Biochemist: The target is a Rho guanine nucleotide exchange factor from Bacillota: MKRNVWLTVHGEQQYEGMSADSSDLRVRGTMEETRDGYLLRYEETDGDGKVTTATRLALAPDCIILTRTGEVTSEMVFAEGKEHTSFYAVPYGTLTVAVKAESVKWKLDEDGGMLALRYAITIGGQRGKCALRIRVRTEE

The starting nanobody, numbered sequentially along its chain, is: QLQLVESGGGLVQAGGSLRLSCTASGSTLSMGWFRQGPGKEREFVAVIIVGDGSIYYVDSVKGRFTISRDNAKNTLYLQMNSLKSEDTAVYYCAAIPYNNFSQYYWGKGTRVTVSS

Co-folded model of the target and the binder:
């Protein structure tokens, strides 16, 4: 069953040689129960209401798969202690993204809940540490 | 959010040179240039991957255009030499931020006109 939810999305990132940064987003989306866990979807829009990025999070007991679709589609796979490398077609060639999940936790039920990720990332030759935390609440 | 401000466009005779610049308000994964000519779709021109310094060009500008970046100023440059009439376009600075690498952020563009 697909349910309408509110998501509170908090992100933190610290790339080598750069100041730490964070972001907060409160957005409507959907939560759907799957055989292995849950599927979360939400969209981000520009100032004119046009969808610019669609985000899909597939939550399974041992991993989270994050897919973002915009002008470029990206996929990151998070499993604790494992490195996952992805290659993305961009107009100028291929962008390499590697993630190594340090912590992957989620607890959701039919009313919502939370997920939390901490991971190391290498993208475009730059290394960083990131955290993502999402709170999910059904609209009813 | 991330803001990009271009400058340096203008009118130039064929065979001439121009230098475009773009300043970003924050850190970026990549910075580059796209252009849109009259009646054409926006096309990729050149990009720098900020973390490792990799540079890519579309074939039609190789050897004529040079992209470079001042890391301290978050400023991207495009040196355009041996300009041709087909280089006439609005040139857009574009960047991918680290917090959403599926979305380009765009400047307002700077017009380059190459006259015969």

How does it sit?

Structural biologist: The structures are computed, and every statement about binding is inferred from them rather than measured. Binder F44, V47, I49 and Y56 gather around Y92 in a target loop. In the binder's CDR3 loop, Y98 lies against target Y15, M18 and Q126, F101 meets a hydrophobic patch including target Y88, and S102 hydrogen-bonds to the target backbone.

Biochemist: What does the first round's mutation, Y56->F, do?

Structural biologist: Predicted binding is essentially unchanged. Either ring rests against target Y92, so the hydroxyl seems dispensable. The starting design remains the current lead.

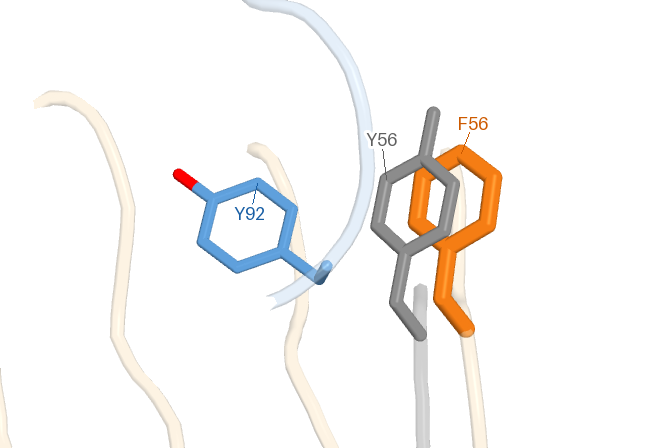
Y56->F beside target Y92, with the old side chain gray, the new one orange and target residues blue. These views use one predicted model apiece and draw its polar contacts as dashes; some don't hold up in repeat predictions, and the text doesn't count them.

Biochemist: And S27->I, in CDR1?

Structural biologist: It makes little predicted difference. Serine touches target M18, whereas isoleucine only grazes target D21, and binder W106 loses its hydrogen bond to target E71. Serine stays.

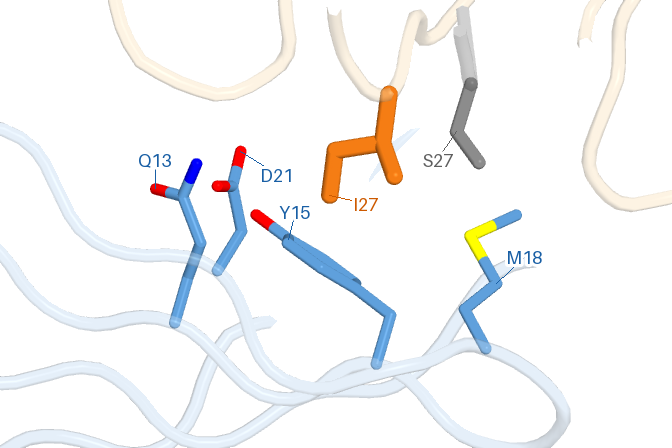
S27->I with target Q13, Y15, M18 and D21.

Biochemist: What about Y56->K?

Structural biologist: Predicted binding holds about level, and the lead stands. Lysine merely brushes target Y92, G93 and T94, suggesting that the original ring contributes little.

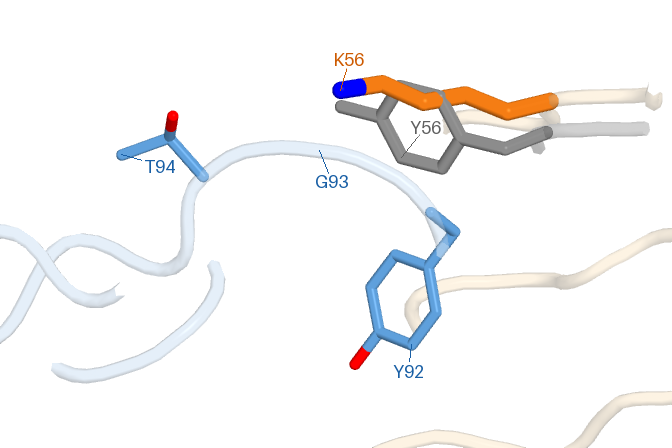
Y56->K with target Y92, G93 and T94.

Biochemist: How does I49->R, in CDR2, fare?

Structural biologist: It is predicted to destabilize the complex. Isoleucine fits against target Y92 and G124, while arginine hardly reaches G124. A long, charged side chain seems to be a poor substitute for that nonpolar packing.

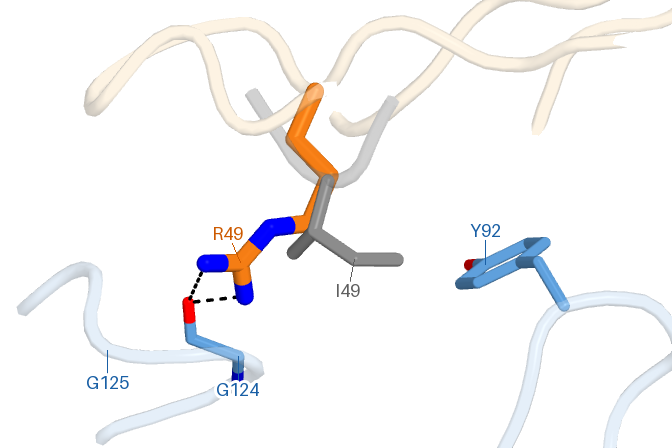
I49->R with target Y92, G124 and G125.

Biochemist: What happens with S102->D?

Structural biologist: Predicted binding is reduced. Serine hydrogen-bonds to target S74 and the backbone of target R68 and V72. Aspartate lacks its hydroxyl donor, but the variant cannot be placed reliably, so that explanation is tentative.

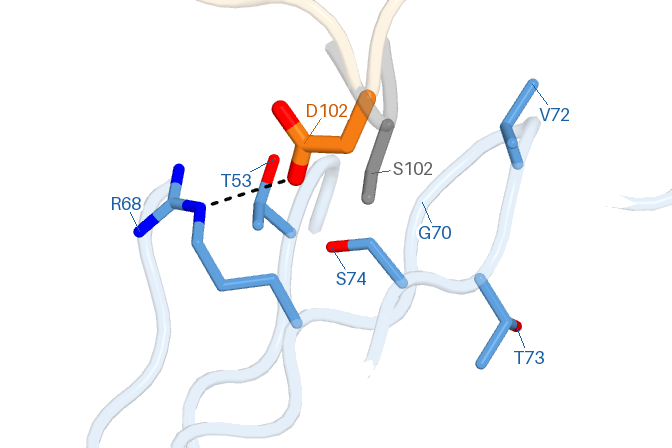
S102->D with target residues including R68, V72 and S74.

Biochemist: And next door, Q103->R?

Structural biologist: Predicted binding is improved, making this the current lead. Glutamine skims target T52, T53 and E71, whereas arginine lies against T52 and hydrogen-bonds to it. Its longer reach may be what helps.

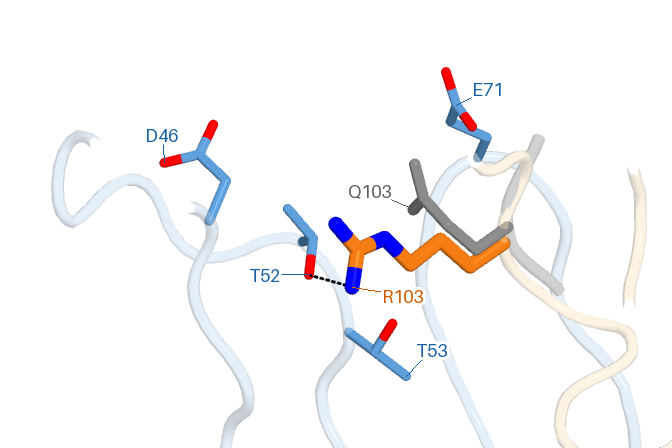
Q103->R with target D46, T52, T53 and E71.

Biochemist: With R103 carried forward, what does I49->T do?

Structural biologist: It reduces predicted binding. Threonine is branched like isoleucine, but smaller and polar, and it keeps no lasting contact with the target. Losing the packing against target Y92 and G124 probably accounts for the cost.

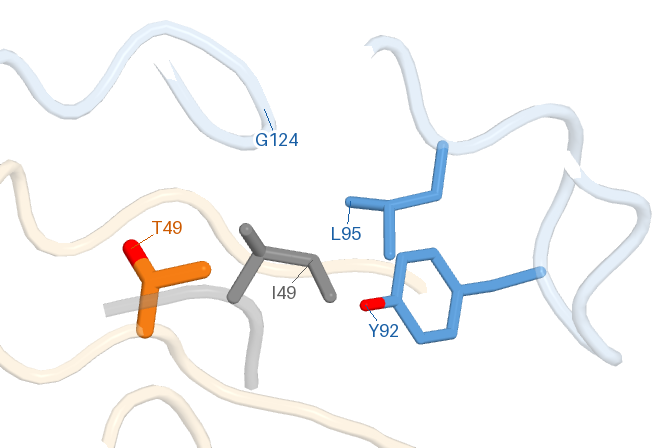
I49->T with target Y92, L95 and G124.

Biochemist: How about F101->Y?

Structural biologist: The complex is predicted to be destabilized. Phenylalanine contacts target M76, Y88, V97, I121 and I123, and tyrosine retains only M76 and Y88. The added hydroxyl may be hard to accommodate in this hydrophobic patch.

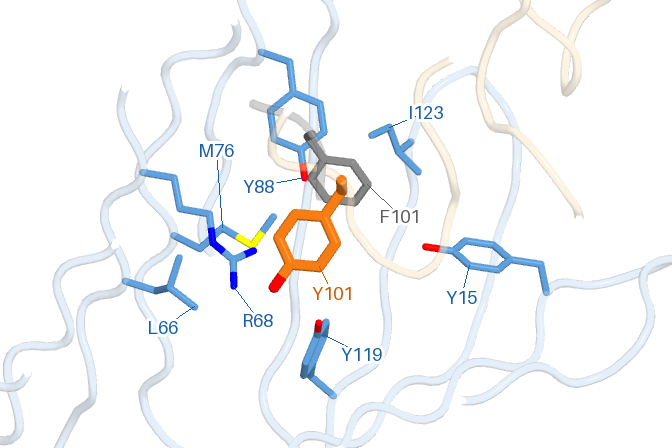
F101->Y with target residues including M76, Y88 and I123.

Biochemist: What comes of S30->D, in CDR1?

Structural biologist: It is predicted to stabilize the complex, and joins R103 in the current lead. Serine scarcely meets target Y92, but aspartate presses against it and forms a hydrogen bond, plausibly accepting from the tyrosine hydroxyl. The gain comes even though binder R103 loses its hydrogen bond to target T52.

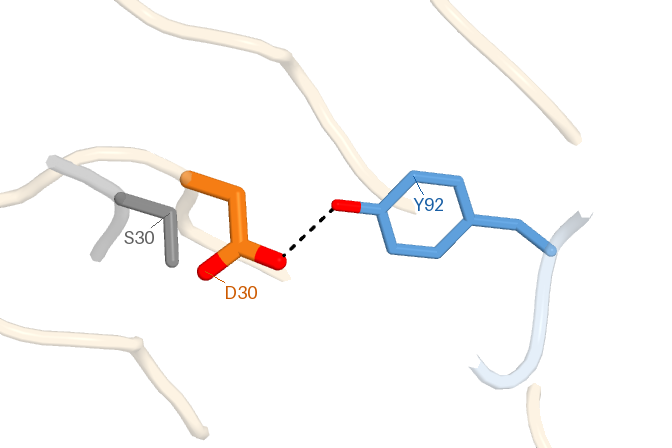
S30->D with target Y92.

Biochemist: On that lead, what does I49->L do?

Structural biologist: Predicted binding is sharply reduced. Leucine keeps the contact with target Y92 but loses target G124. Since it is similarly hydrophobic, shape seems to matter, although that lost contact hardly explains so large a drop.

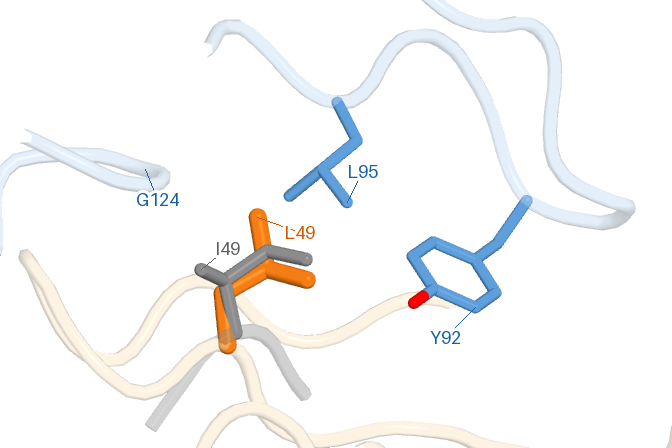
I49->L with target Y92, L95 and G124.

Biochemist: And I49->K?

Structural biologist: This mutation is predicted to destabilize the complex greatly. Lysine touches target Y92 and hydrogen-bonds to the backbone of target T94, but leaves target G124, which also loses its backbone bond to binder D52. Every replacement for I49 loosens the G124 contact, suggesting that isoleucine serves to bridge the two target loops.

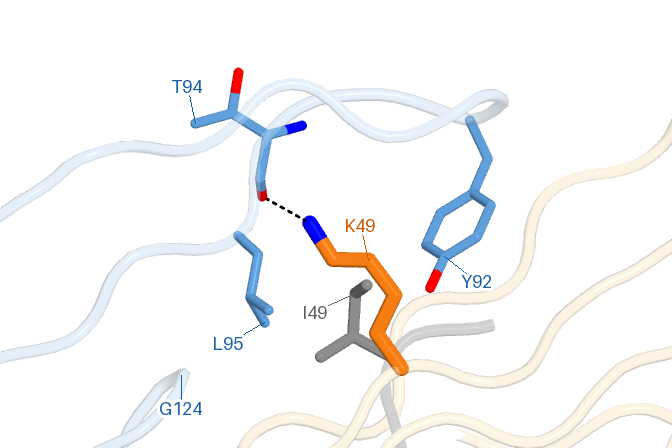
I49->K with target Y92, T94, L95 and G124.

Biochemist: Back in CDR3, what about Y98->G?

Structural biologist: Predicted binding is reduced. The ring's packing against target Y15, M18 and Q126 gives way to a backbone hydrogen bond with Y15. Binder N100 and S102 also lose hydrogen bonds, perhaps because glycine loosens the loop.

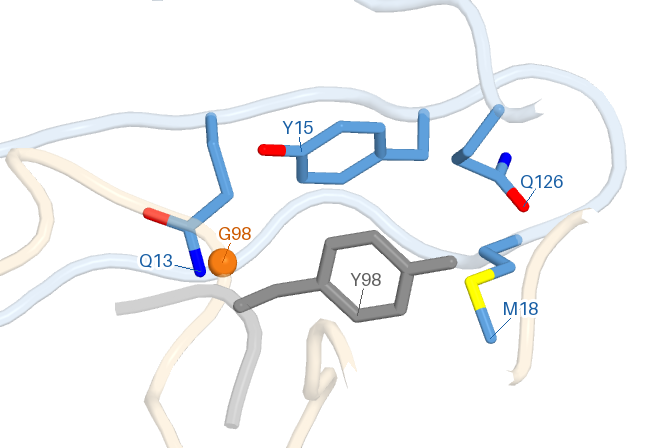
Y98->G with target Q13, Y15, M18 and Q126.

Biochemist: How does the round with D52->Q go?

Structural biologist: Predicted binding is about the same, so D52 stays. Both residues bond to target G124 backbone to backbone, which needs no particular side chain. Some CDR3 hydrogen bonds rearrange without evident net effect.

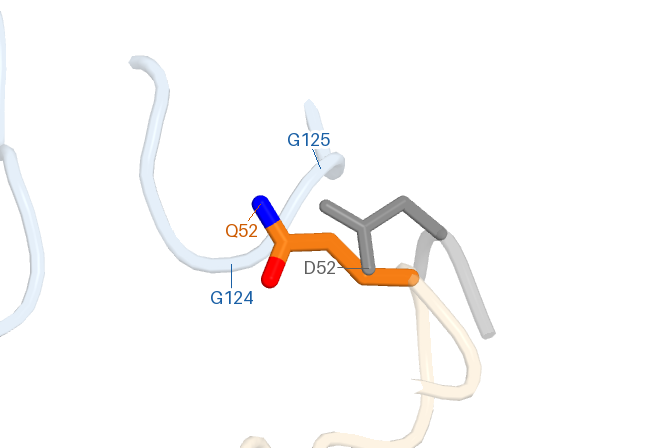
D52->Q with target G124 and G125.

Biochemist: What does D30->A do?

Structural biologist: It is predicted to destabilize the complex. Alanine gives up the hydrogen bond and packing with target Y92, and binder Y104 loses contacts with target E71 and P91. That supports the value of an acceptor at binder position 30.

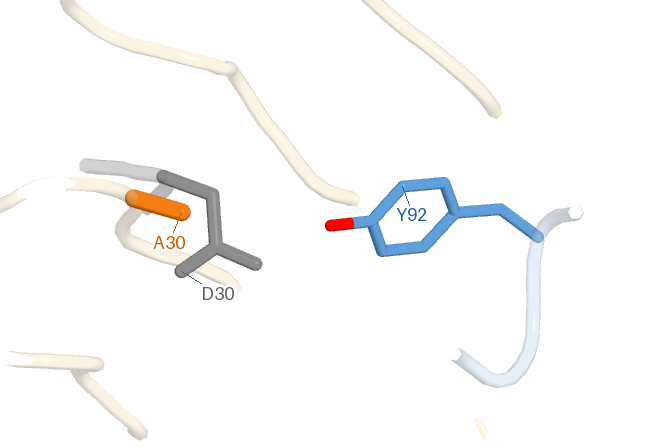
D30->A with target Y92.

Biochemist: And S102->A?

Structural biologist: Predicted binding is greatly reduced. Alanine still touches target R68 and gains a backbone bond to target T53, but serine's hydrogen bonds to target R68, E71, V72 and S74 vanish. The binder shifts, losing its hold on target G124, so the hydroxyl probably anchors this lead's pose.

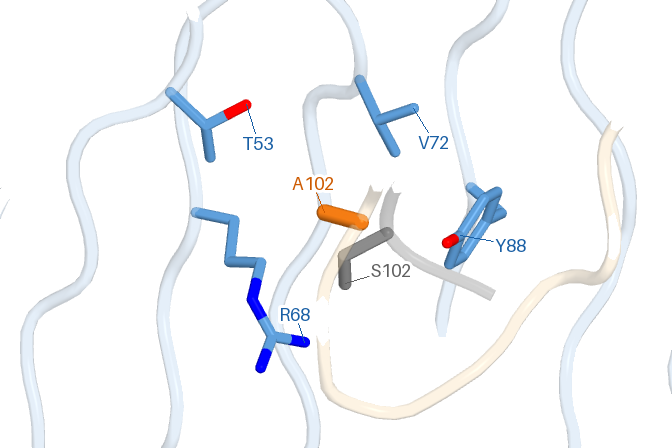
S102->A with target T53, R68, V72 and Y88, the old binder overlaid on the new pose.

Biochemist: What about the reversal R103->Q?

Structural biologist: That reduces predicted binding, so arginine stays. Both residues contact target T52, and glutamine adds target E71, so the contacts don't explain it. Arginine's charge may suit this acidic neighborhood.

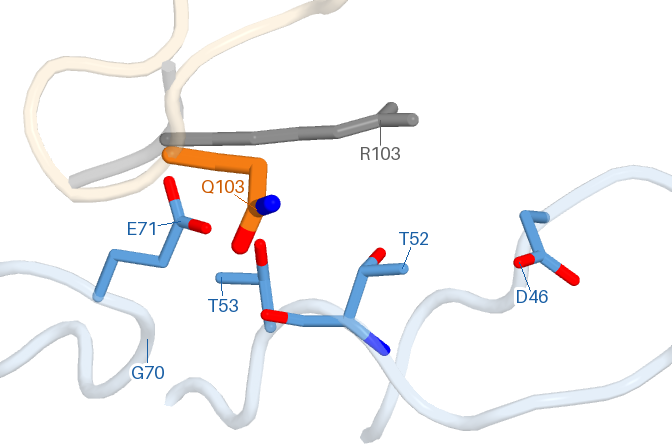
R103->Q with target residues including D46, T52 and E71.

Biochemist: How does N100->W fare?

Structural biologist: Strong destabilization is predicted. Asparagine's hydrogen bond to target T53 disappears, and tryptophan lies against target L132 instead. The binder moves, parting its I49 from target G124 and its Y98 from target M18. The ring is probably too bulky for the original arrangement.

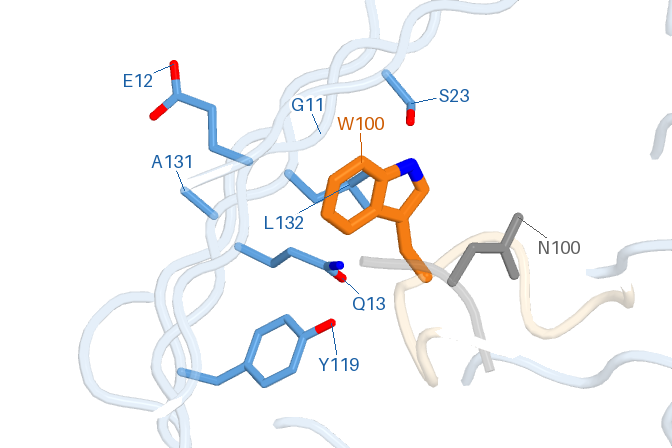
N100->W with target residues including Q13, Y119 and L132, the old binder overlaid on the new pose.

Biochemist: And F101->L?

Structural biologist: Predicted binding is greatly improved, and this becomes the current lead. Phenylalanine contacts target M76, Y88, I121 and I123. Leucine keeps only Y88, adding a hydrogen bond to it from its own backbone. Binder L29 and I96 now reach Y88 too, and binder N99 bonds to target D21, while binder N100 and S102 give up earlier hydrogen bonds. The smaller nonpolar side chain may let the loop settle more favorably.

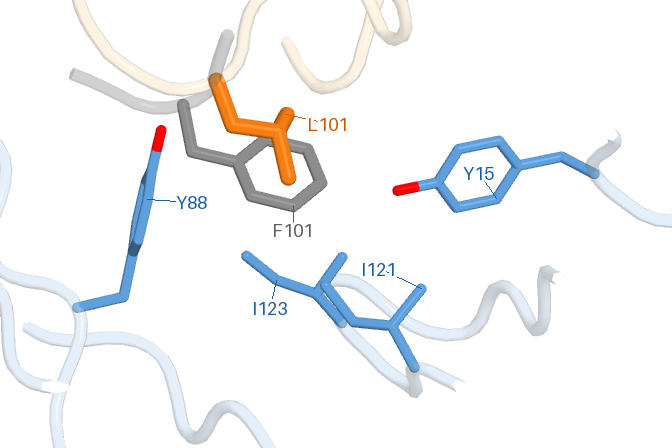
F101->L with target Y15, Y88, I121 and I123, the old binder overlaid on the new pose.

Biochemist: Which design ranks highest overall?

Structural biologist: The one carrying S30->D, F101->L and Q103->R. Its predicted binding is greatly improved over the start, and its interface is modelled with confidence. Its sequence is: QLQLVESGGGLVQAGGSLRLSCTASGSTLDMGWFRQGPGKEREFVAVIIVGDGSIYYVDSVKGRFTISRDNAKNTLYLQMNSLKSEDTAVYYCAAIPYNNLSRYYWGKGTRVTVSS

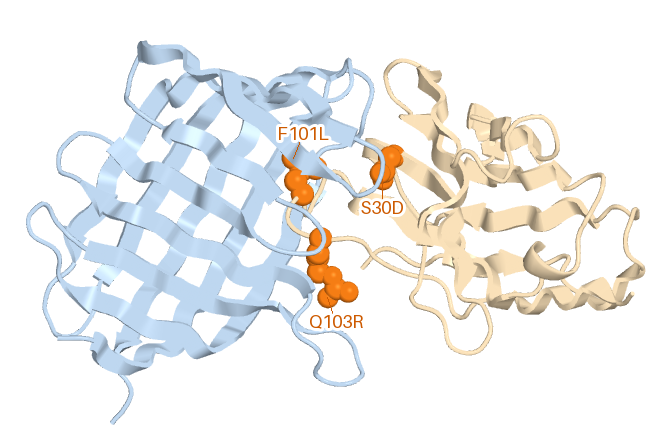
The final complex, with the target pale blue, the binder pale orange and side chains that differ from the start as orange spheres.

Biochemist: So what does this target want from a binder?

Structural biologist: The predictions favor surrounding two target tyrosines. Around Y92, they favor a hydrogen-bond acceptor at binder position 30 and isoleucine at 49, which also reaches target G124. Against Y88, they favor leucine at binder position 101, flanked by L29 and I96. Elsewhere in CDR3, they prefer tyrosine at 98, serine at 102 and arginine at 103. Those preferences come from designs with F101, however, and in the final model S102 bonds to target E44 and T53, while R103 meets target E44 and T45.

Binder positions 27, 52 and 56 tolerate the mutations tried. The predictions argue against charge, polarity or different branching at 49, alanine at 30, glycine at 98, a bulky ring at 100, tyrosine at 101 and losing the hydroxyl at 102.